The target was a conserved domain protein from Aquificota, or possibly one domain of it, and the binder was an antibody Fv. The site combined an acidic helical surface with neighbouring loops of mostly small, uncharged residues.

Here is the target: MKVKVSVDQDLCTACALCYDELPEVYEDRGDGIAKVKDDVGGDGAVIEGEIAERAAEISEECPSGALVTEIIEE

And here is the starting Fv: VH: QVQLVQSGAEVVKPGASVKVSCKASGYDDTNYYFHWVRQAPGQGLEWIGSIVYQTGYTNYAQKFQGRATLTVDTSISTAYMELSRLRSDDTAVYYCTRAQARGFYYIEVWGKGTTVTVSS VL: DIVMTQTPLSLSVTPGQPASISCKSSQSLLRFSGYTVLSWYLQKPGQSPQSLIYKASNRYSGVPDRFSGSGSGTDFTLKISRVEAEDVGVYYCGQGRKLPFTFGSGTKVEIK

Numbering runs sequentially along each chain, with no antibody scheme. Every structure and every binding outcome here was computed rather than measured.

At the start, the heavy chain covered the target's loops around T13 and P63 to G65, and reached L17 on a helix. The light chain gathered around the target's D20 and E21. Each trial was built on the best design so far, which I'll call the baseline, and compared with it.

We began with heavy-chain Y105T, in CDR-H3, and predicted affinity decreased. The tyrosine had rested against the target's L17, while the threonine variant could not be placed with confidence. A short, branched side chain probably lacked the reach to cover that leucine as a ring did.

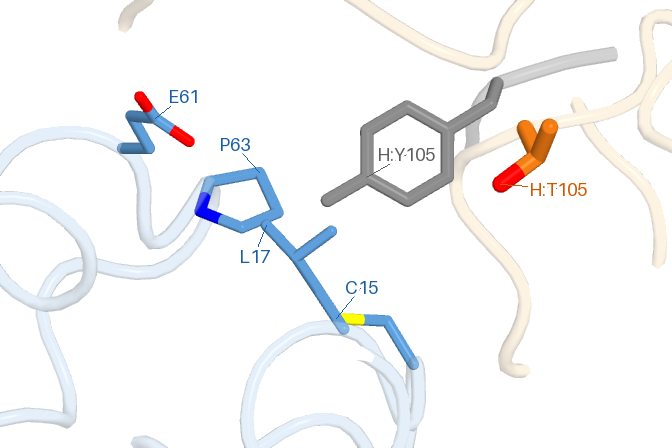
Heavy-chain Y105T is shown with the old side chain in gray, the new one in orange, and target C15, L17, E61 and P63 in blue. In every panel, a dashed line is a polar contact in that particular model; the description keeps to bonds found in a majority of the models.

Trial 2 combined heavy-chain T55I and Y105I with light-chain F32Y and R97K, and ranked far lower. Heavy-chain T55 had grazed target L11, and Y105 had covered L17. Light-chain F32 had lain against target E21 and P23, its backbone hydrogen-bonding to E21, and R97 had formed a salt bridge with that glutamate. With no reliable model of the new complex, the loss could not be assigned to any one mutation.

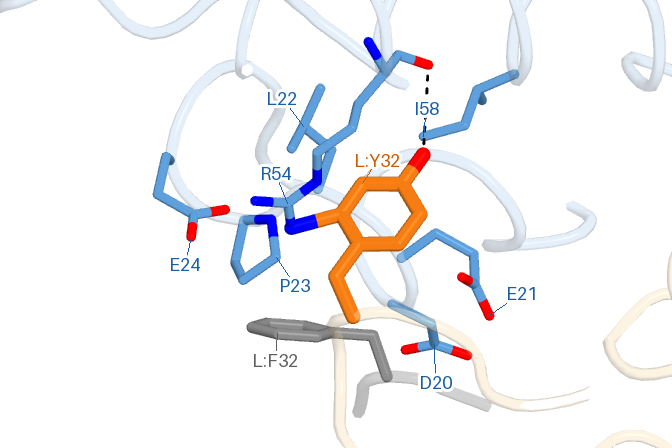
Light-chain F32Y appears with target residues including E21, P23 and R54.

In trial 3, light-chain R97N, in CDR-L3, made the modelled interaction weaker. Asparagine is short and neutral, so it could not replace the arginine's salt bridge to target E21. The new pose was uncertain, but losing a positive charge beside an acidic helix was a plausible cause.

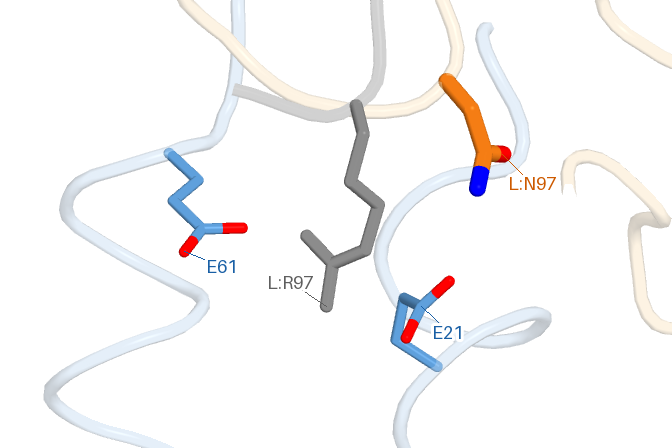
Light-chain R97N is drawn with target E21 and E61.

Next came heavy-chain V52M, in CDR-H2, which was expected to hurt. The valine had sat against target S64. Methionine is longer and more flexible and may have crowded that loop, although the variant gave no dependable pose to confirm it.

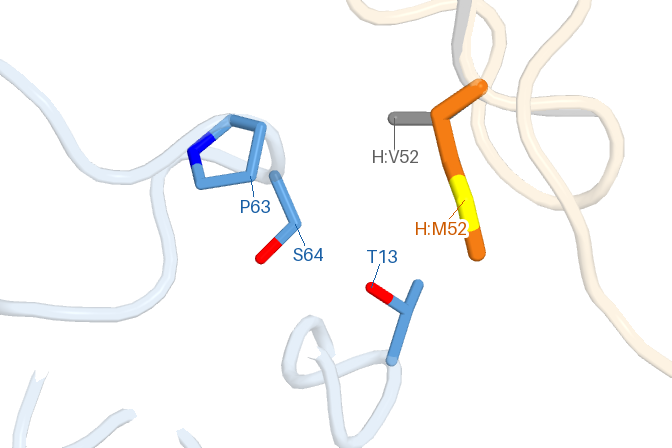
Heavy-chain V52M is overlaid on the earlier design's pose, beside target T13, P63 and S64.

With heavy-chain F104W, in CDR-H3, trial 5 left predicted affinity about the same. Tryptophan lay against target P63 as phenylalanine had, but neighbouring heavy-chain Y105 lost its contact with target L17. Aromatic faces pack well against proline, and the larger ring apparently offered no net gain. The starting design remained the baseline.

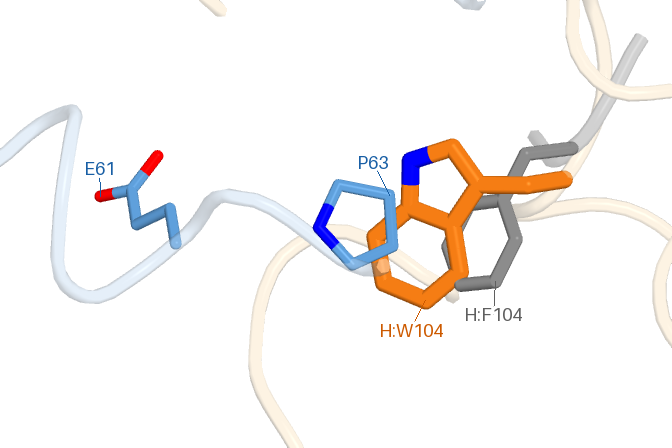
Heavy-chain F104W is seen with target E61 and P63.

Trial 6 brought together heavy-chain Y33I, Y57S and A101H and light-chain F32Y, and the modelled interaction got much weaker. In the heavy chain, Y33 had hydrogen-bonded to target T13 and touched P63, Y57 had stretched across target P63, S64 and G65, and A101 had met T13. Light-chain F32 had contacted target E21 and P23. Stripping rings from the target's loops looked costly, but the variant had no trustworthy pose and the effects could not be separated.

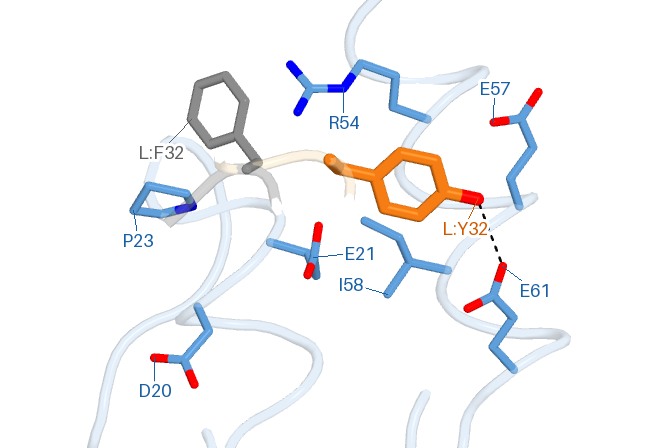
Light-chain F32Y is shown among target residues including D20, E21, P23 and R54.

Heavy-chain N31T and A101V, together with light-chain R31I, ranked lower in trial 7. Both heavy-chain residues had touched target T13, N31 only faintly. Light-chain R31 had leaned on target E21 and paired with its charge, a pairing isoleucine cannot make. Any of these mutations might have contributed, and the new contacts were unresolved.

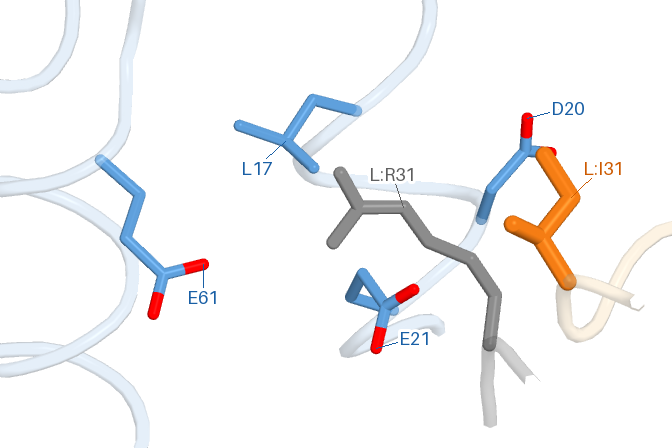
Light-chain R31I appears with target L17, D20, E21 and E61.

Trial 8 made a single mutation in CDR-L1, light-chain R31L, and predicted affinity fell. No confident arrangement emerged. My reading is that leucine gave up the salt bridge to target E21 without supplying enough packing in return.

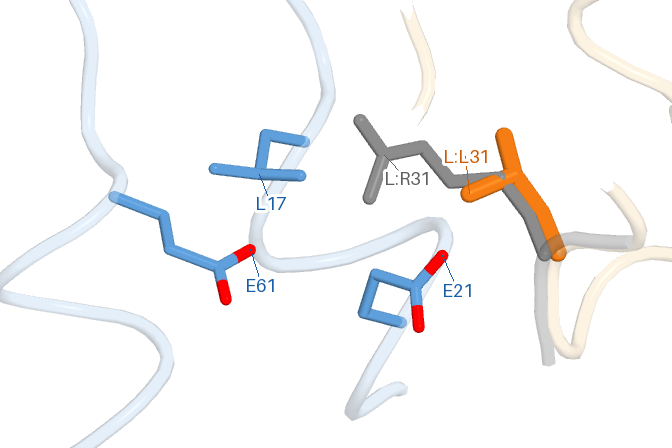
Light-chain R31L is laid onto the earlier design's pose, with target L17, E21 and E61.

Trial 9 made a single mutation in CDR-L3, light-chain L99K, and predicted affinity increased. The leucine had made no lasting contact, and the lysine only brushed target E60, but the surrounding contacts shifted. Light-chain R97 gained a salt bridge to target E61, and light-chain S33 exchanged its backbone bond with target D20 for a hydrogen bond to E21. Light-chain R31 lost its salt bridge to target E21, and light-chain F32 left target P23. Added positive charge probably suited this cluster of glutamates. This design became the baseline.

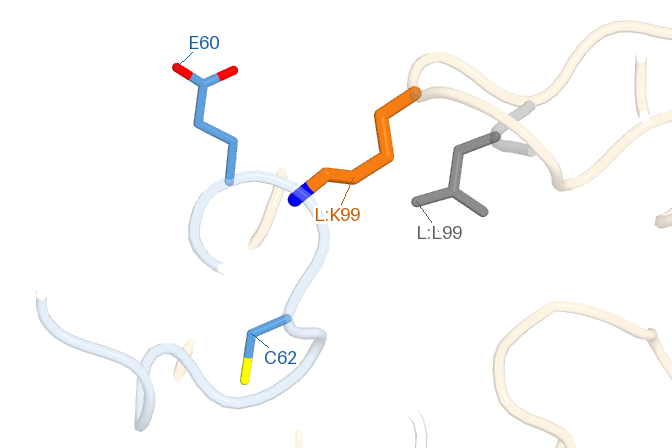
Light-chain L99K is drawn with target E60 and C62.

In trial 10, heavy-chain Y57F and Y105N with light-chain R31H and R97S were expected to hurt badly. Heavy-chain Y57 had covered target P63 to G65, and Y105 had covered L17. In this baseline, light-chain R31 touched target L17 and E21 and formed a salt bridge with E61, while light-chain R97 paired with target E57 and E61. Removing both arginines may have cost much of the charge matching, though the pose was uncertain and no mutation was isolated.

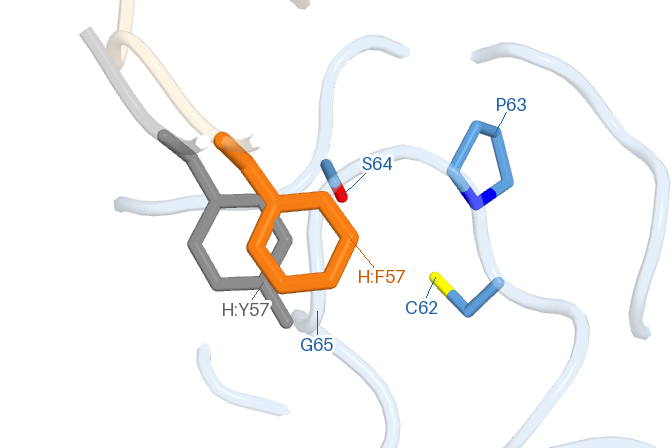
Heavy-chain Y57F is shown beside target C62, P63, S64 and G65.

Trial 11 combined heavy-chain F104Y with light-chain F32P and Y35K, and the modelled interaction got stronger. Heavy-chain Y104 kept a ring on target P63. In CDR-L1, P32 still touched target E21, without the phenylalanine's backbone hydrogen bond or its contact with target R54. Light-chain Y35 had by now only skimmed target E21, whereas K35 formed a salt bridge with D20, and light-chain R31 regained its bridge to E21. The new charge pairing was an attractive explanation, but the credit belonged to the set, and all three mutations were carried forward.

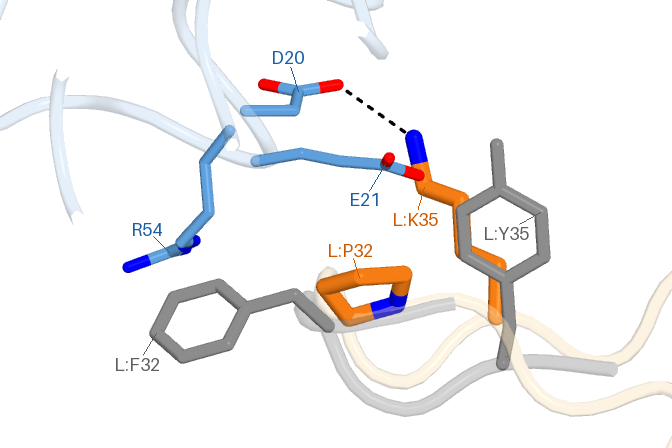
Light-chain F32P and Y35K appear with target D20, E21 and R54.

Then, with heavy-chain Y57L in CDR-H2, predicted affinity dropped sharply. The tyrosine had spanned target P63, S64 and G65, and the leucine variant could not be positioned reliably. Such small residues leave the loop backbone exposed, and a broad, flat ring probably covered it better than a branched aliphatic chain could.

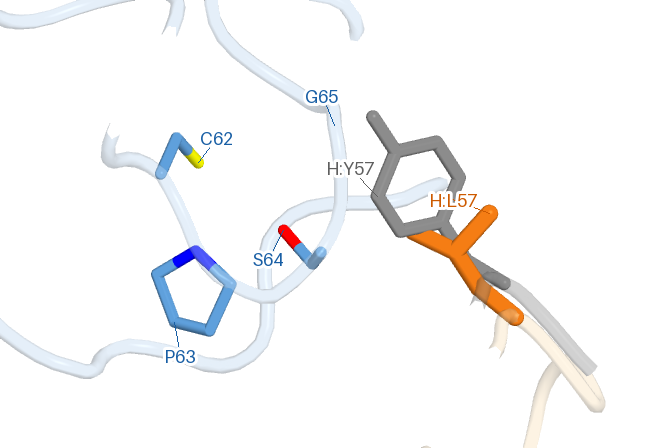
Heavy-chain Y57L is seen with target C62, P63, S64 and G65.

Light-chain R31H, in trial 13, ranked far lower. The arginine had lain along target E21 and formed salt bridges with E21 and E61. Histidine is shorter and mostly neutral, so it likely surrendered those bridges with too little surface to compensate. Its own contacts could not be established.

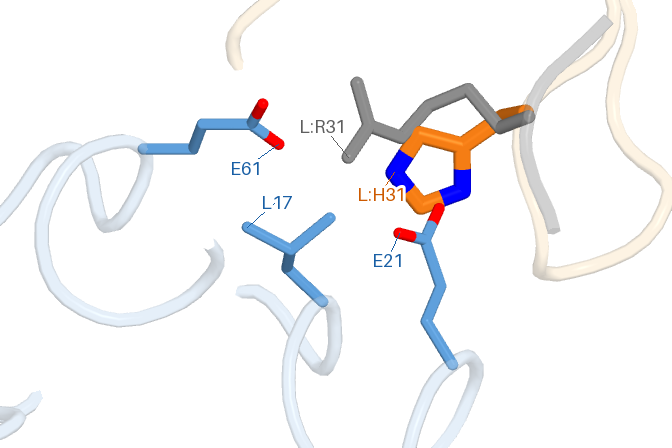
Light-chain R31H is superimposed on the earlier design's pose, near target L17, E21 and E61.

In trial 14, heavy-chain Y33N, in CDR-H1, weakened the modelled interaction. The tyrosine had hydrogen-bonded to target T13 and pressed against T13 and P63, while asparagine held no consistent contact. Heavy-chain N31 gained a hydrogen bond to the backbone of target T13, and the backbone of light-chain S33 gained one to target E21. Meanwhile, heavy-chain T55 left target L11, and E21 lost its salt bridge with light-chain R31 and its packing with light-chain P32. The new bonds apparently could not make up for the missing ring.

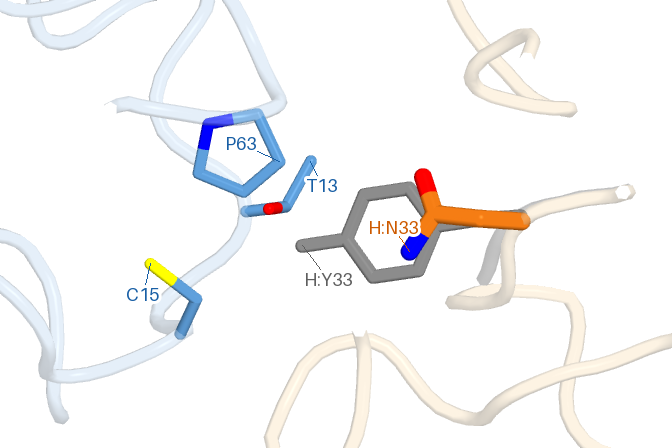
Heavy-chain Y33N is drawn with target T13, C15 and P63.

Trial 15 was light-chain T36Q, in CDR-L1, and it was expected to help. Neither threonine nor glutamine kept in touch with the target. The backbone of light-chain S33 gained a hydrogen bond to target E21, which lost its salt bridge with light-chain R31 and its packing with light-chain P32. Heavy-chain T55 also left target L11. Those same shifts had accompanied a loss in the previous trial, so the contacts did not explain this gain. Q36 joined the baseline.

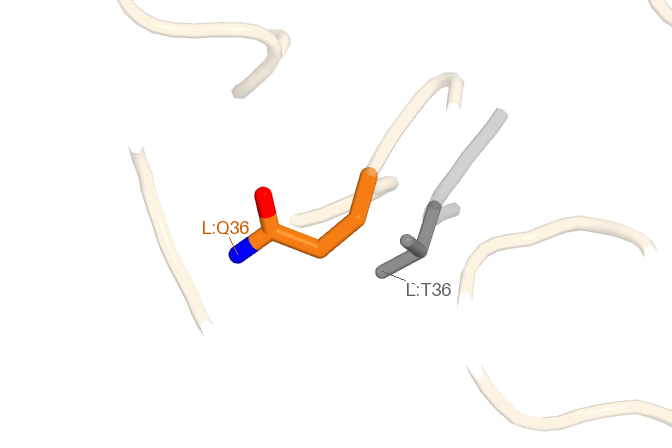
Light-chain T36Q is shown with no target residue close enough to draw.

Trial 16 paired heavy-chain N31S and Q100E with light-chain R31W and N58D, and ranked higher. Heavy-chain S31 gave up the asparagine's contact with target T13, and neither heavy-chain position 100 nor light-chain position 58 engaged the target steadily, before or after. Light-chain R31 had touched target L17 and E21 and formed a salt bridge with E61. Tryptophan instead spread across L17, E21, I58 and E61.

Elsewhere in the light chain, P32 returned to target E21, K35 gained a salt bridge to it, and K99 hydrogen-bonded to the backbone of target E60, while R97 lost its bridge to E61. The broad indole may have repaid the lost charge through packing, as leucine and histidine had not, but it was never tested alone. All four mutations were kept.

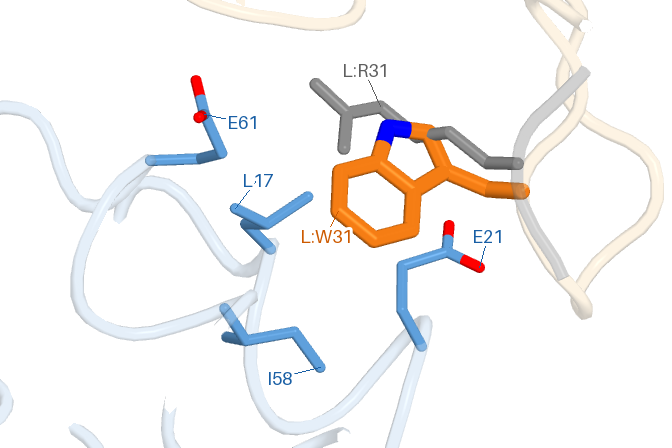
Light-chain R31W appears with target L17, E21, I58 and E61.

With heavy-chain T55L, R102L and Y105V and light-chain P32R, trial 17 gave a large decrease in predicted affinity. In the heavy chain, T55 had just reached target L11, R102 had formed a salt bridge with target D20, and Y105 had covered target L17 while hydrogen-bonding to the backbone of E61. Light-chain P32 had rested on target E21. Leucine and valine side chains could not reproduce those polar interactions, a plausible cost, although without a secure pose the blame stayed with the group.

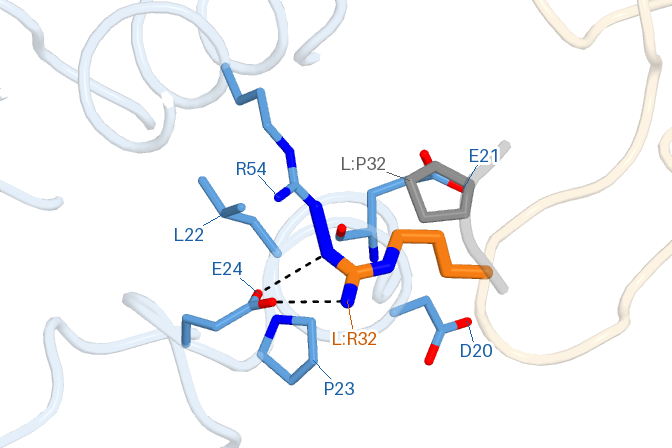
Light-chain P32R is shown with target residues including D20, E21, E24 and R54.

The best design, then, came from trial 16, and it ranked far above the start, with a confidently predicted interface. It carried heavy-chain N31S, Q100E and F104Y, and light-chain R31W, F32P, Y35K, T36Q, N58D and L99K.

Here is its sequence: VH: QVQLVQSGAEVVKPGASVKVSCKASGYDDTSYYFHWVRQAPGQGLEWIGSIVYQTGYTNYAQKFQGRATLTVDTSISTAYMELSRLRSDDTAVYYCTRAEARGYYYIEVWGKGTTVTVSS VL: DIVMTQTPLSLSVTPGQPASISCKSSQSLLWPSGKQVLSWYLQKPGQSPQSLIYKASDRYSGVPDRFSGSGSGTDFTLKISRVEAEDVGVYYCGQGRKKPFTFGSGTKVEIK

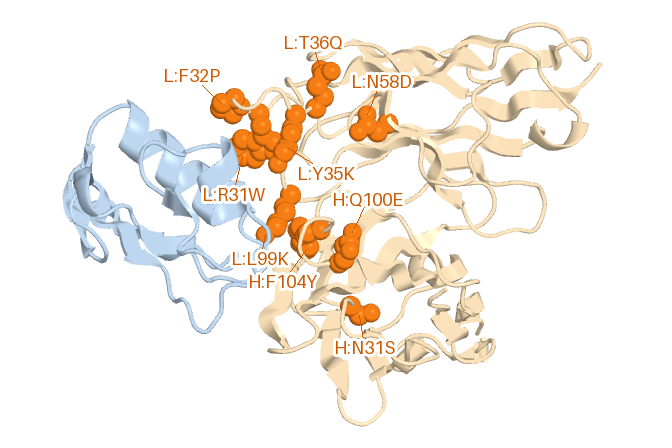
The whole final complex is shown with the target in pale blue, the binder in pale orange, and side chains that differ from the start as orange spheres.

So what did this target want from a binder? Over its loops, the predictions favored aromatic rings: heavy-chain Y33 on target T13 and P63, and heavy-chain Y57 along P63 to G65. Heavy-chain position 104 accepted phenylalanine, tryptophan or tyrosine against the same proline. Compact heavy-chain V52 suited target S64, and heavy-chain N59, never varied, hydrogen-bonded to the backbone of P63.

Over the helices, the predictions favored large rings surrounded by long, positive side chains. Heavy-chain Y105 and light-chain W31 covered target L17, with the tryptophan extending to I58. Light-chain K35 and heavy-chain R102 met the acidic patch at target D20 and E21, while light-chain R97 and K99 served the stretch from target E57 to C62. Support for W31 and K35 came only from combined mutations, and the predicted benefit of light-chain Q36 remained unexplained.

The predictions argued against replacing the heavy-chain interface tyrosines with smaller, nonaromatic residues, lengthening heavy-chain V52, or giving up a salt-bridging arginine without broad packing in exchange.